Biochemist: The target is a DUF3592 domain-containing protein from Flavobacterium: MTRTEKILGTLFCLTMVFFIYLSNRDESKNNEMINKSKFTTIAKVYEIKSGKTYTYARFYFFFNQEKYYSGDYVSNDMRKTINRYYRVDLSSVDPKYSKIHLDQEVTDSIEIVKAGFKYK

The starting antibody Fv, numbered sequentially along each chain, is: VH: EVQLVESGGGLVQPGRSLRLSCAASGFTFSSSAMHWVRQVPGKGLEWVSGIRSSEGRKGYVKSVKGRFTISRDNAKNSLYLQMNSLRAEDTALYYCVKEDIDLDTYKISFSWGQGTLVTVSS VL: DIQMTQSPSTLSASVGDRVTITCRASQSVNDFLAWYQQKPGKAPKFLIYKTSSLARGTPSRFSGSGDGTEFSLTISSLQPDDFATYYCLELFQFPYTFGQGTKVEIK

Computed backbone of the complex, before any changes:
Amino acid sequence: MTRTEKILGTLFCLTMVFFIYLSNRDESKNNEMINKSKFTTIAKVYEIKSGKTYTYARFYFFFNQEKYYSGDYVSNDMRKTINRYYRVDLSSVDPKYSKIHLDQEVTDSIEIVKAGFKYK
Amino acid sequence: EVQLVESGGGLVQPGRSLRLSCAASGFTFSSSAMHWVRQVPGKGLEWVSGIRSSEGRKGYVKSVKGRFTISRDNAKNSLYLQMNSLRAEDTALYYCVKEDIDLDTYKISFSWGQGTLVTVSS
Amino acid sequence: DIQMTQSPSTLSASVGDRVTITCRASQSVNDFLAWYQQKPGKAPKFLIYKTSSLARGTPSRFSGSGDGTEFSLTISSLQPDDFATYYCLELFQFPYTFGQGTKVEIK
């Protein structure tokens, strides 16, 4: 390998390590904010985006009768989650910090209505 | 008409067990959330346990968690409360309670049984 | 767990008085708060659901209001039948929790 190829390869690896660091820091802050003032409610998934290596769920929930939109990277799942309801943990101080639990589906109409949804 | 008939109360010694039953009629039992609510003489109501209509999600008040188990049998239209390791503080009139919601109006309704007395005393 | 704090514990009033009882939740319960009345030896009678919705058979002199954490029950003109103990409860999440009660007594 040439000196230039070694330098470019090193810069690429350092850049990748830096972005991994930023991603882990953001996830850690989200978890910290939630755990400090945790509130559990119900979210509705309205969009799933899937790439080759990722699945991104878009969902909304209600807190203090206000609607919040959020999203999270989730494990790949063969089942459709769109238009279904799941447990979500959020920060009661700042509800933009949230984490949906796609393994905890809610089908109880009473709970869904109490969470603020117009369920039919 | 909604009817809820509790049974299984009685006098028992501390540390023993009782099983309460509630026979339900006049509504679609499987679609209703059901609860046990108790009242100690001279005090207000205390919610003891509840069971949701789907997936059997259950809840308990802290003082009974690990000792009491709520269950339902939708085929028999029956609600149960298994009460283990009974304490004097569990002495109360126990009510079977139906919770339902009208999905058109979102109005919540509650129906109460007459209650069954549990006395835990030496 | 949600904690419900009710005040006052006891209230002395005369027939015809306007009576207000308050209930505070330790966190928001949205509008899923109910009020019930109980007299000695009688089953509980639910008066108000969903903060302000009168239950079937509740006299129009009863009203309720609230903002998600602070709630009130008002009797506009107290009647002899209204001397009882009143309780709030949240119906938002398990475990459902109750206020400790307000006894309304004749002055």
């Amino acid at each position: 390998m040439t000196r230039t190829e070694k330098i470019l390869g090193t810069l690429f690896c350092l850049t990748m390590v830096f972005f991994i660091y930023l991603s882990n820091r953001d996830e850690s802050k989200n978890n910290e904010m939630i755990n400090k003032s945790k509130f559990t409610t119900i979210a509705k998934v309205y969009e799933i985006k899937s790439g080759k290596t990722y699945t991104y769920a878009r969902f909304y929930f209600f807190f203090n009768q206000e609607k919040y939109y959020s999203g999270d990277y989730v494990s790949n799942d063969m089942r459709k989650t769109i238009n279904r309801y799941y447990r979500v943990d959020l920060s009661s101080v700042d509800p933009k910090y949230s984490k949906i639990h796609l393994d905890q589906e809610v089908t109880d109409s009473i709970e869904i209505v109490k969470a603020g949804f117009k369920y039919k | 008409e909604v009817q809820l008939v509790e049974s299984g109360g009685g006098l028992v010694q501390p540390g023993r067990s009782l099983r309460l039953s509630c026979a339900a009629s006049g509504f679609t039992f499987s679609s209703s959330a059901m609860h046990w609510v108790r009242q100690v003489p001279g005090k207000g109501l205390e919610w003891v346990s509840g069971i949701r209509s789907s997936e059997g999600r259950k809840g308990y008040v802290k003082s009974v968690k690990g000792r009491f188990t709520i269950s339902r049998d939708n085929a028999k239209n029956s609600l149960y409360l298994q009460m283990n390791s009974l304490r004097a503080e569990d002495t109360a009139l126990y009510y079977c309670v139906k919770e339902d919601i009208d999905l058109d109006t979102y109005k919540i309704s509650f129906s109460w049984g007459q209650g069954t007395l549990v006395t835990v005393s030496s | 767990d949600i904690q419900m704090t009710q005040s006052p514990s006891t209230l002395s009033a005369s027939v015809g008085d306007r009576v207000t009882i308050t209930c505070r939740a330790s966190q928001s319960v949205n509008d899923f708060l109910a009020w019930y009345q109980q007299k000695p030896g009688k089953a509980p009678k639910f008066l108000i659901y969903k903060t302000s919705s009168l239950a079937r058979g509740t006299p129009s002199r009863f009203s309720g209001s609230g903002d998600g954490t602070e709630f009130s029950l008002t009797i506009s003109s107290l009647q002899p039948d209204d001397f009882a103990t009143y309780y709030c409860l949240e119906l938002f999440q398990f475990p459902y929790t109750f206020g400790q009660g307000t006894k309304v007594e004749i002055k």

Structural biologist: All structures and binding outcomes here are computational estimates, and none has been measured.

Biochemist: What does changing heavy leucine 103 to lysine, in CDR-H3, do?

Structural biologist: It scores about level with the starting design, which remains the baseline. Leucine grazes target Ser109, Val113 and Tyr119, whereas lysine rests against Tyr119. Elsewhere, heavy Ser54 loses its hydrogen bond to target Thr107 and light Asn30 leaves target Gln65, perhaps offsetting that gain.

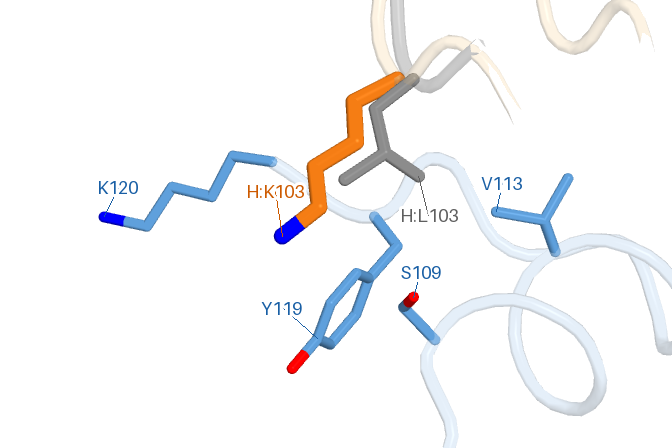
Heavy leucine 103 (gray) to lysine (orange), with target Ser109, Val113, Tyr119 and Lys120 in blue. Only one of the repeated predictions is pictured each time, with dashes for its possible hydrogen bonds; the text follows the consensus of the predictions, so the two can differ.

Biochemist: And heavy serine 31 to isoleucine, in CDR-H1?

Structural biologist: The substitution is predicted to be tolerated, without benefit, so serine stays. Neither side chain makes a lasting contact with the target.

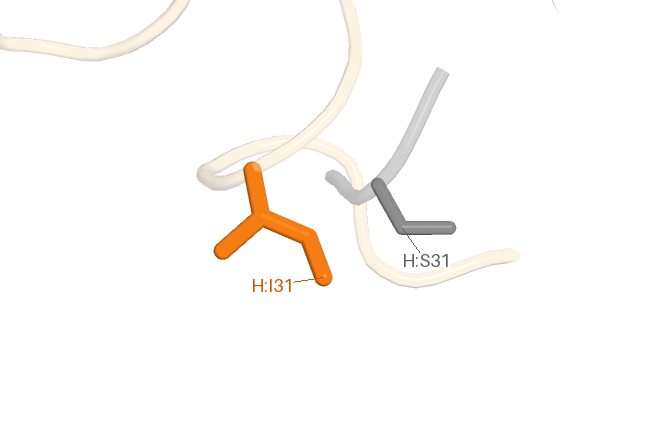
Heavy serine 31 to isoleucine, with no target residue near enough to show.

Biochemist: What about light tyrosine 96 to phenylalanine, in CDR-L3?

Structural biologist: This candidate roughly ties with the baseline and is not kept. Removing the hydroxyl reduces a hydrogen bond with target Lys114 to a glancing contact, suggesting that this bond contributes little.

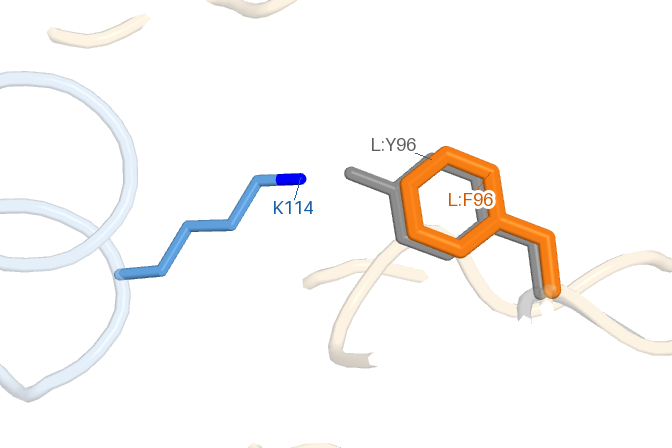
Light tyrosine 96 to phenylalanine, with target Lys114.

Biochemist: In the same loop, how does light leucine 91 to lysine fare?

Structural biologist: It is far less likely to bind, by the model, and is dropped. Leucine's backbone hydrogen-bonds to target Lys114, but with lysine the antibody cannot be placed reliably. Repulsion between the two lysines is plausible, though there are no dependable contacts to confirm it.

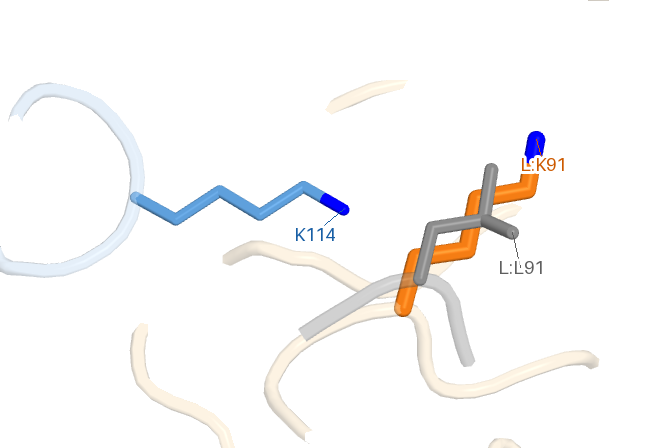
Light leucine 91 to lysine, with target Lys114.

Biochemist: What happens with light phenylalanine 32 to tryptophan, in CDR-L1?

Structural biologist: It scores above the baseline and replaces it. Phenylalanine lies against target Lys114. Tryptophan keeps that contact, reaches target Val113 and hydrogen-bonds to the Lys114 backbone. Its broader ring and NH donor probably outweigh the contact that heavy Glu99 loses with target Ile110.

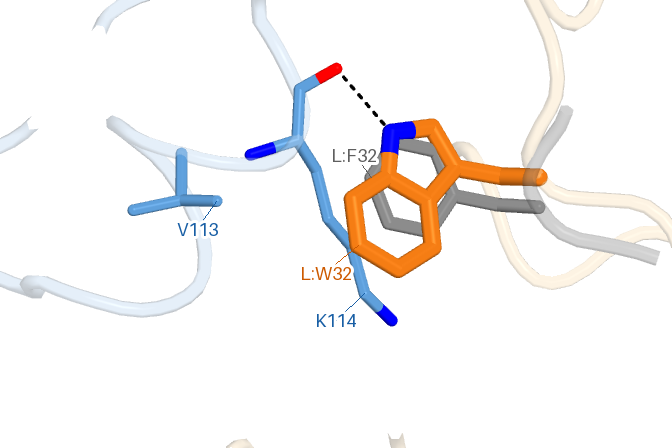
Light phenylalanine 32 to tryptophan, with target Val113 and Lys114.

Biochemist: And heavy isoleucine 101 to phenylalanine, in CDR-H3?

Structural biologist: That is predicted to be advantageous and is carried forward. Both residues cover Ile110 and Val113 on a target helix, but the ring also reaches Lys114, while heavy Leu103 settles against target Ile110 and Tyr119. Fuller nonpolar packing seems to repay the loss of heavy Ser54's hydrogen bonds to target Thr107 and the Asp108 backbone.

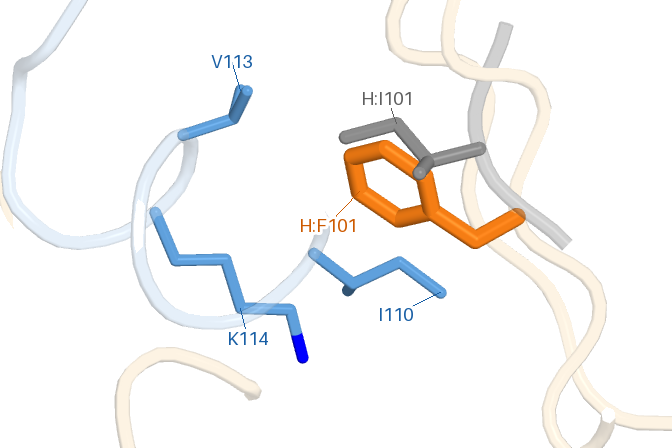
Heavy isoleucine 101 to phenylalanine, with target Ile110, Val113 and Lys114.

Biochemist: What about light tryptophan 32 to tyrosine?

Structural biologist: It is inferior by the score, so tryptophan stays. Tyrosine still leans on target Lys114 but lacks the hydrogen bond to its backbone, although heavy Glu55 gains one to the backbone of target Asp108. Phenylalanine also lacks the Lys114 bond, which suggests that tryptophan's well-placed donor matters.

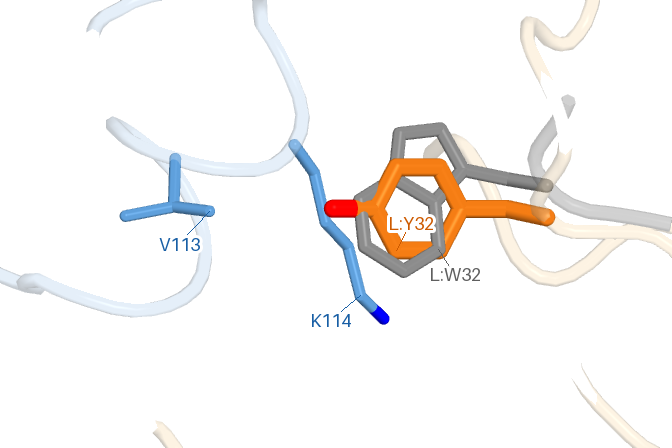
Light tryptophan 32 to tyrosine, with target Val113 and Lys114.

Biochemist: How does light leucine 91 to arginine compare?

Structural biologist: It scores far below the baseline and is discarded. The backbone hydrogen bond to target Lys114 survives, but a positive charge now sits beside that lysine and the antibody shifts. Heavy Phe101, heavy Leu103 and light Ser28 lose contacts with target Lys114, Ile110 and Asn64, respectively, while heavy Glu99 regains Ile110. Repulsion would explain both this result and lysine's.

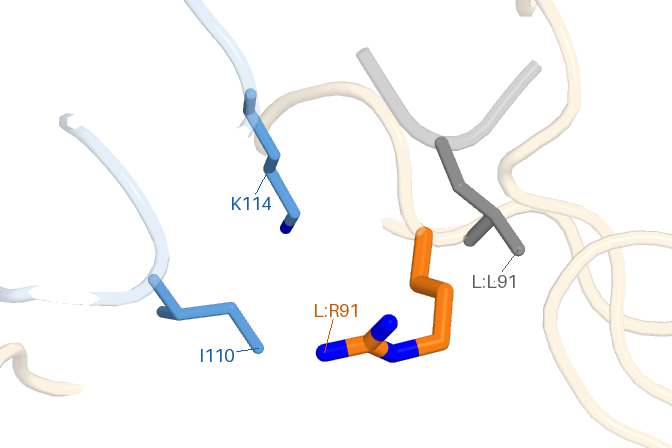
Light leucine 91 to arginine, with target Ile110 and Lys114.

Biochemist: And heavy aspartate 104 to serine, in CDR-H3?

Structural biologist: The prediction is essentially unchanged, and the baseline stands. Aspartate only brushes target Tyr119, and serine has no consistent partner, so little seems at stake. Light Ser28 picks up a contact with target Phe39, without evident benefit.

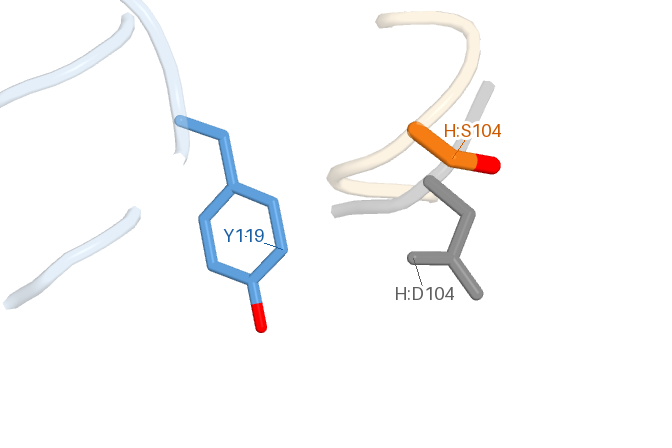
Heavy aspartate 104 to serine, with target Tyr119.

Biochemist: What does light serine 28 to aspartate, in CDR-L1, do?

Structural biologist: It is predicted to be damaging, so serine remains. Serine hydrogen-bonds to target Asn64, whereas aspartate merely skims target Phe39, Phe63, Asn64 and Gln65. A carboxylate cannot donate a hydrogen bond as a hydroxyl can, which may explain the loss.

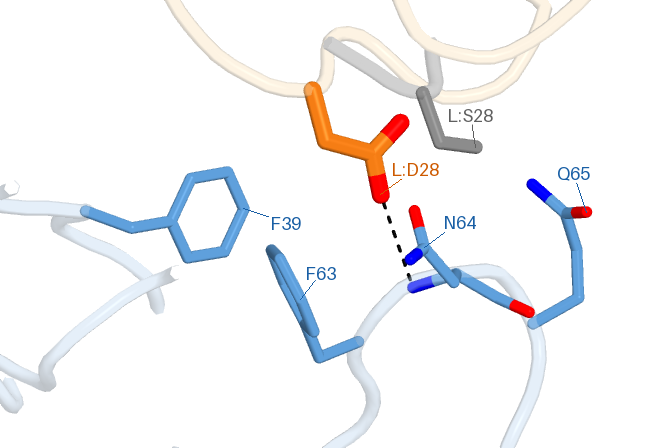
Light serine 28 to aspartate, with target Phe39, Phe63, Asn64 and Gln65.

Biochemist: What about light tyrosine 96 to histidine?

Structural biologist: By the model, this candidate is much less likely to bind, and tyrosine stays. Histidine loses the hydrogen bond to target Lys114 and holds no stable contact. Phenylalanine gives up that bond harmlessly on the starting baseline, so the contacts do not explain such a drop. Perhaps the position needs a larger, less polar ring than histidine's.

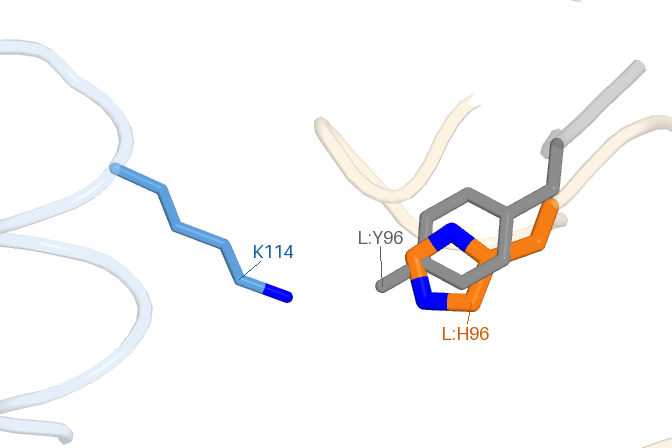
Light tyrosine 96 to histidine, with target Lys114.

Biochemist: And light leucine 91 to tyrosine?

Structural biologist: It is superior by the score and becomes the baseline. Tyrosine keeps the backbone hydrogen bond to target Lys114 and also presses against that residue, while heavy Tyr106 gains a hydrogen bond to the backbone of target Tyr119. An uncharged ring can lie along a lysine, presumably without the repulsion that lysine or arginine brings.

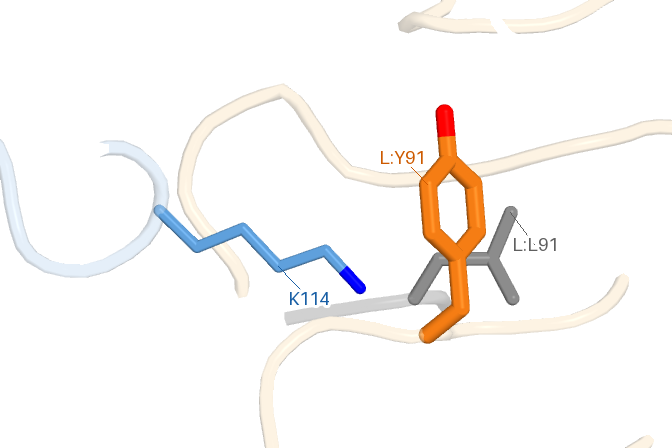
Light leucine 91 to tyrosine, with target Lys114.

Biochemist: How does heavy arginine 57 to tyrosine, in CDR-H2, fare?

Structural biologist: It scores below the baseline and is set aside. Tyrosine keeps contact with target Arg87 and removes the like-charge pairing there, but forfeits a salt bridge to target Glu111. Heavy Arg52 also loses its bridge to target Asp108, and heavy Glu55 loses its hold on target Val106 and the Thr107 backbone. That network appears worth more than the relief from repulsion.

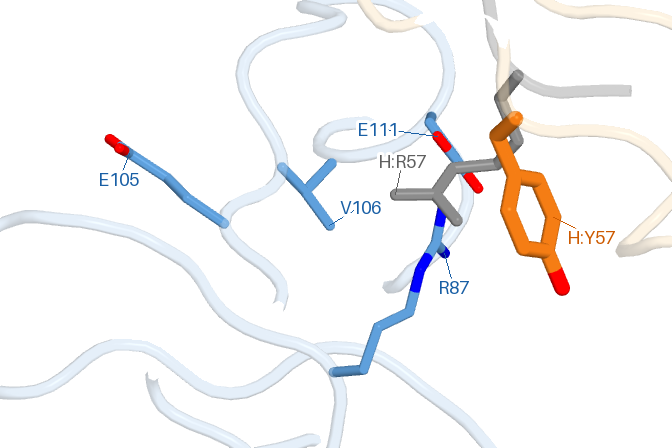
Heavy arginine 57 to tyrosine, with target Arg87, Glu105, Val106 and Glu111.

Biochemist: What happens with heavy alanine 33 to tyrosine, in CDR-H1?

Structural biologist: It is about as likely to bind, by the model, and is not adopted. Alanine has no regular partner, while tyrosine hydrogen-bonds to target Asp108 and rests against it and Ile110. Heavy Arg52 gains a salt bridge to target Glu111 and no longer crowds Lys114. However, heavy Ser54 and Glu55 lose packing with target Asp108 and Val106, respectively, so the changes may cancel.

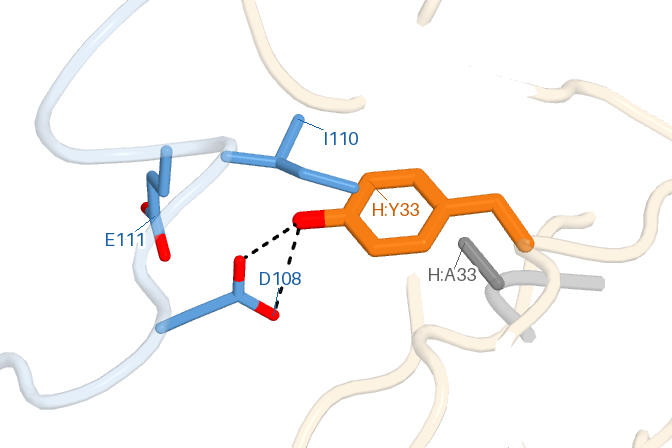
Heavy alanine 33 to tyrosine, with target Asp108, Ile110 and Glu111.

Biochemist: Which candidate is best overall?

Structural biologist: The one combining light Trp32, heavy Phe101 and light Tyr91. It scores far above the start, with moderate confidence in its predicted interface. Its sequence is: VH: EVQLVESGGGLVQPGRSLRLSCAASGFTFSSSAMHWVRQVPGKGLEWVSGIRSSEGRKGYVKSVKGRFTISRDNAKNSLYLQMNSLRAEDTALYYCVKEDFDLDTYKISFSWGQGTLVTVSS VL: DIQMTQSPSTLSASVGDRVTITCRASQSVNDWLAWYQQKPGKAPKFLIYKTSSLARGTPSRFSGSGDGTEFSLTISSLQPDDFATYYCLEYFQFPYTFGQGTKVEIK

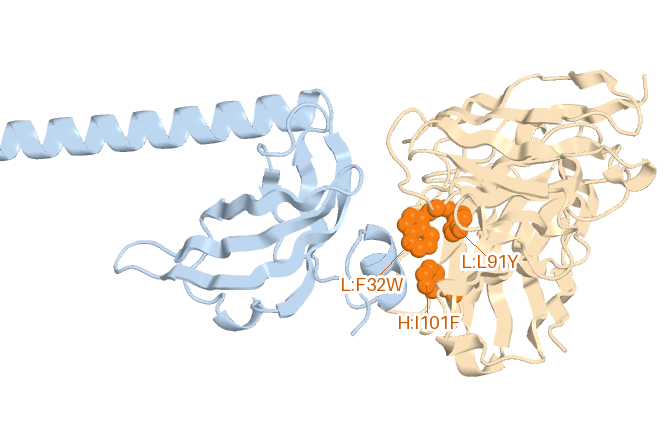
The final complex, with the target pale blue, the antibody pale orange and the substituted side chains as orange spheres.

Biochemist: So what does this target want from a binder?

Structural biologist: The predictions favor aromatic side chains around target Lys114: tryptophan at light 32 to bond with its backbone, tyrosine at light 91 alongside it, and phenylalanine at heavy 101 to cover target Ile110 and Val113 too. Heavy Glu99 supplies the opposite charge, and light 96 appears to accept tyrosine or phenylalanine. Around this core, they favor light Ser28 bonding to target Asn64 and heavy Arg57 pairing with target Glu111.

They argue most strongly against positive charge at light 91 and histidine at light 96, and also against aspartate at light 28 and tyrosine at light 32 or heavy 57. The substitutions at heavy 31, 33, 103 and 104 offer no clear predicted gain, even where they add contacts.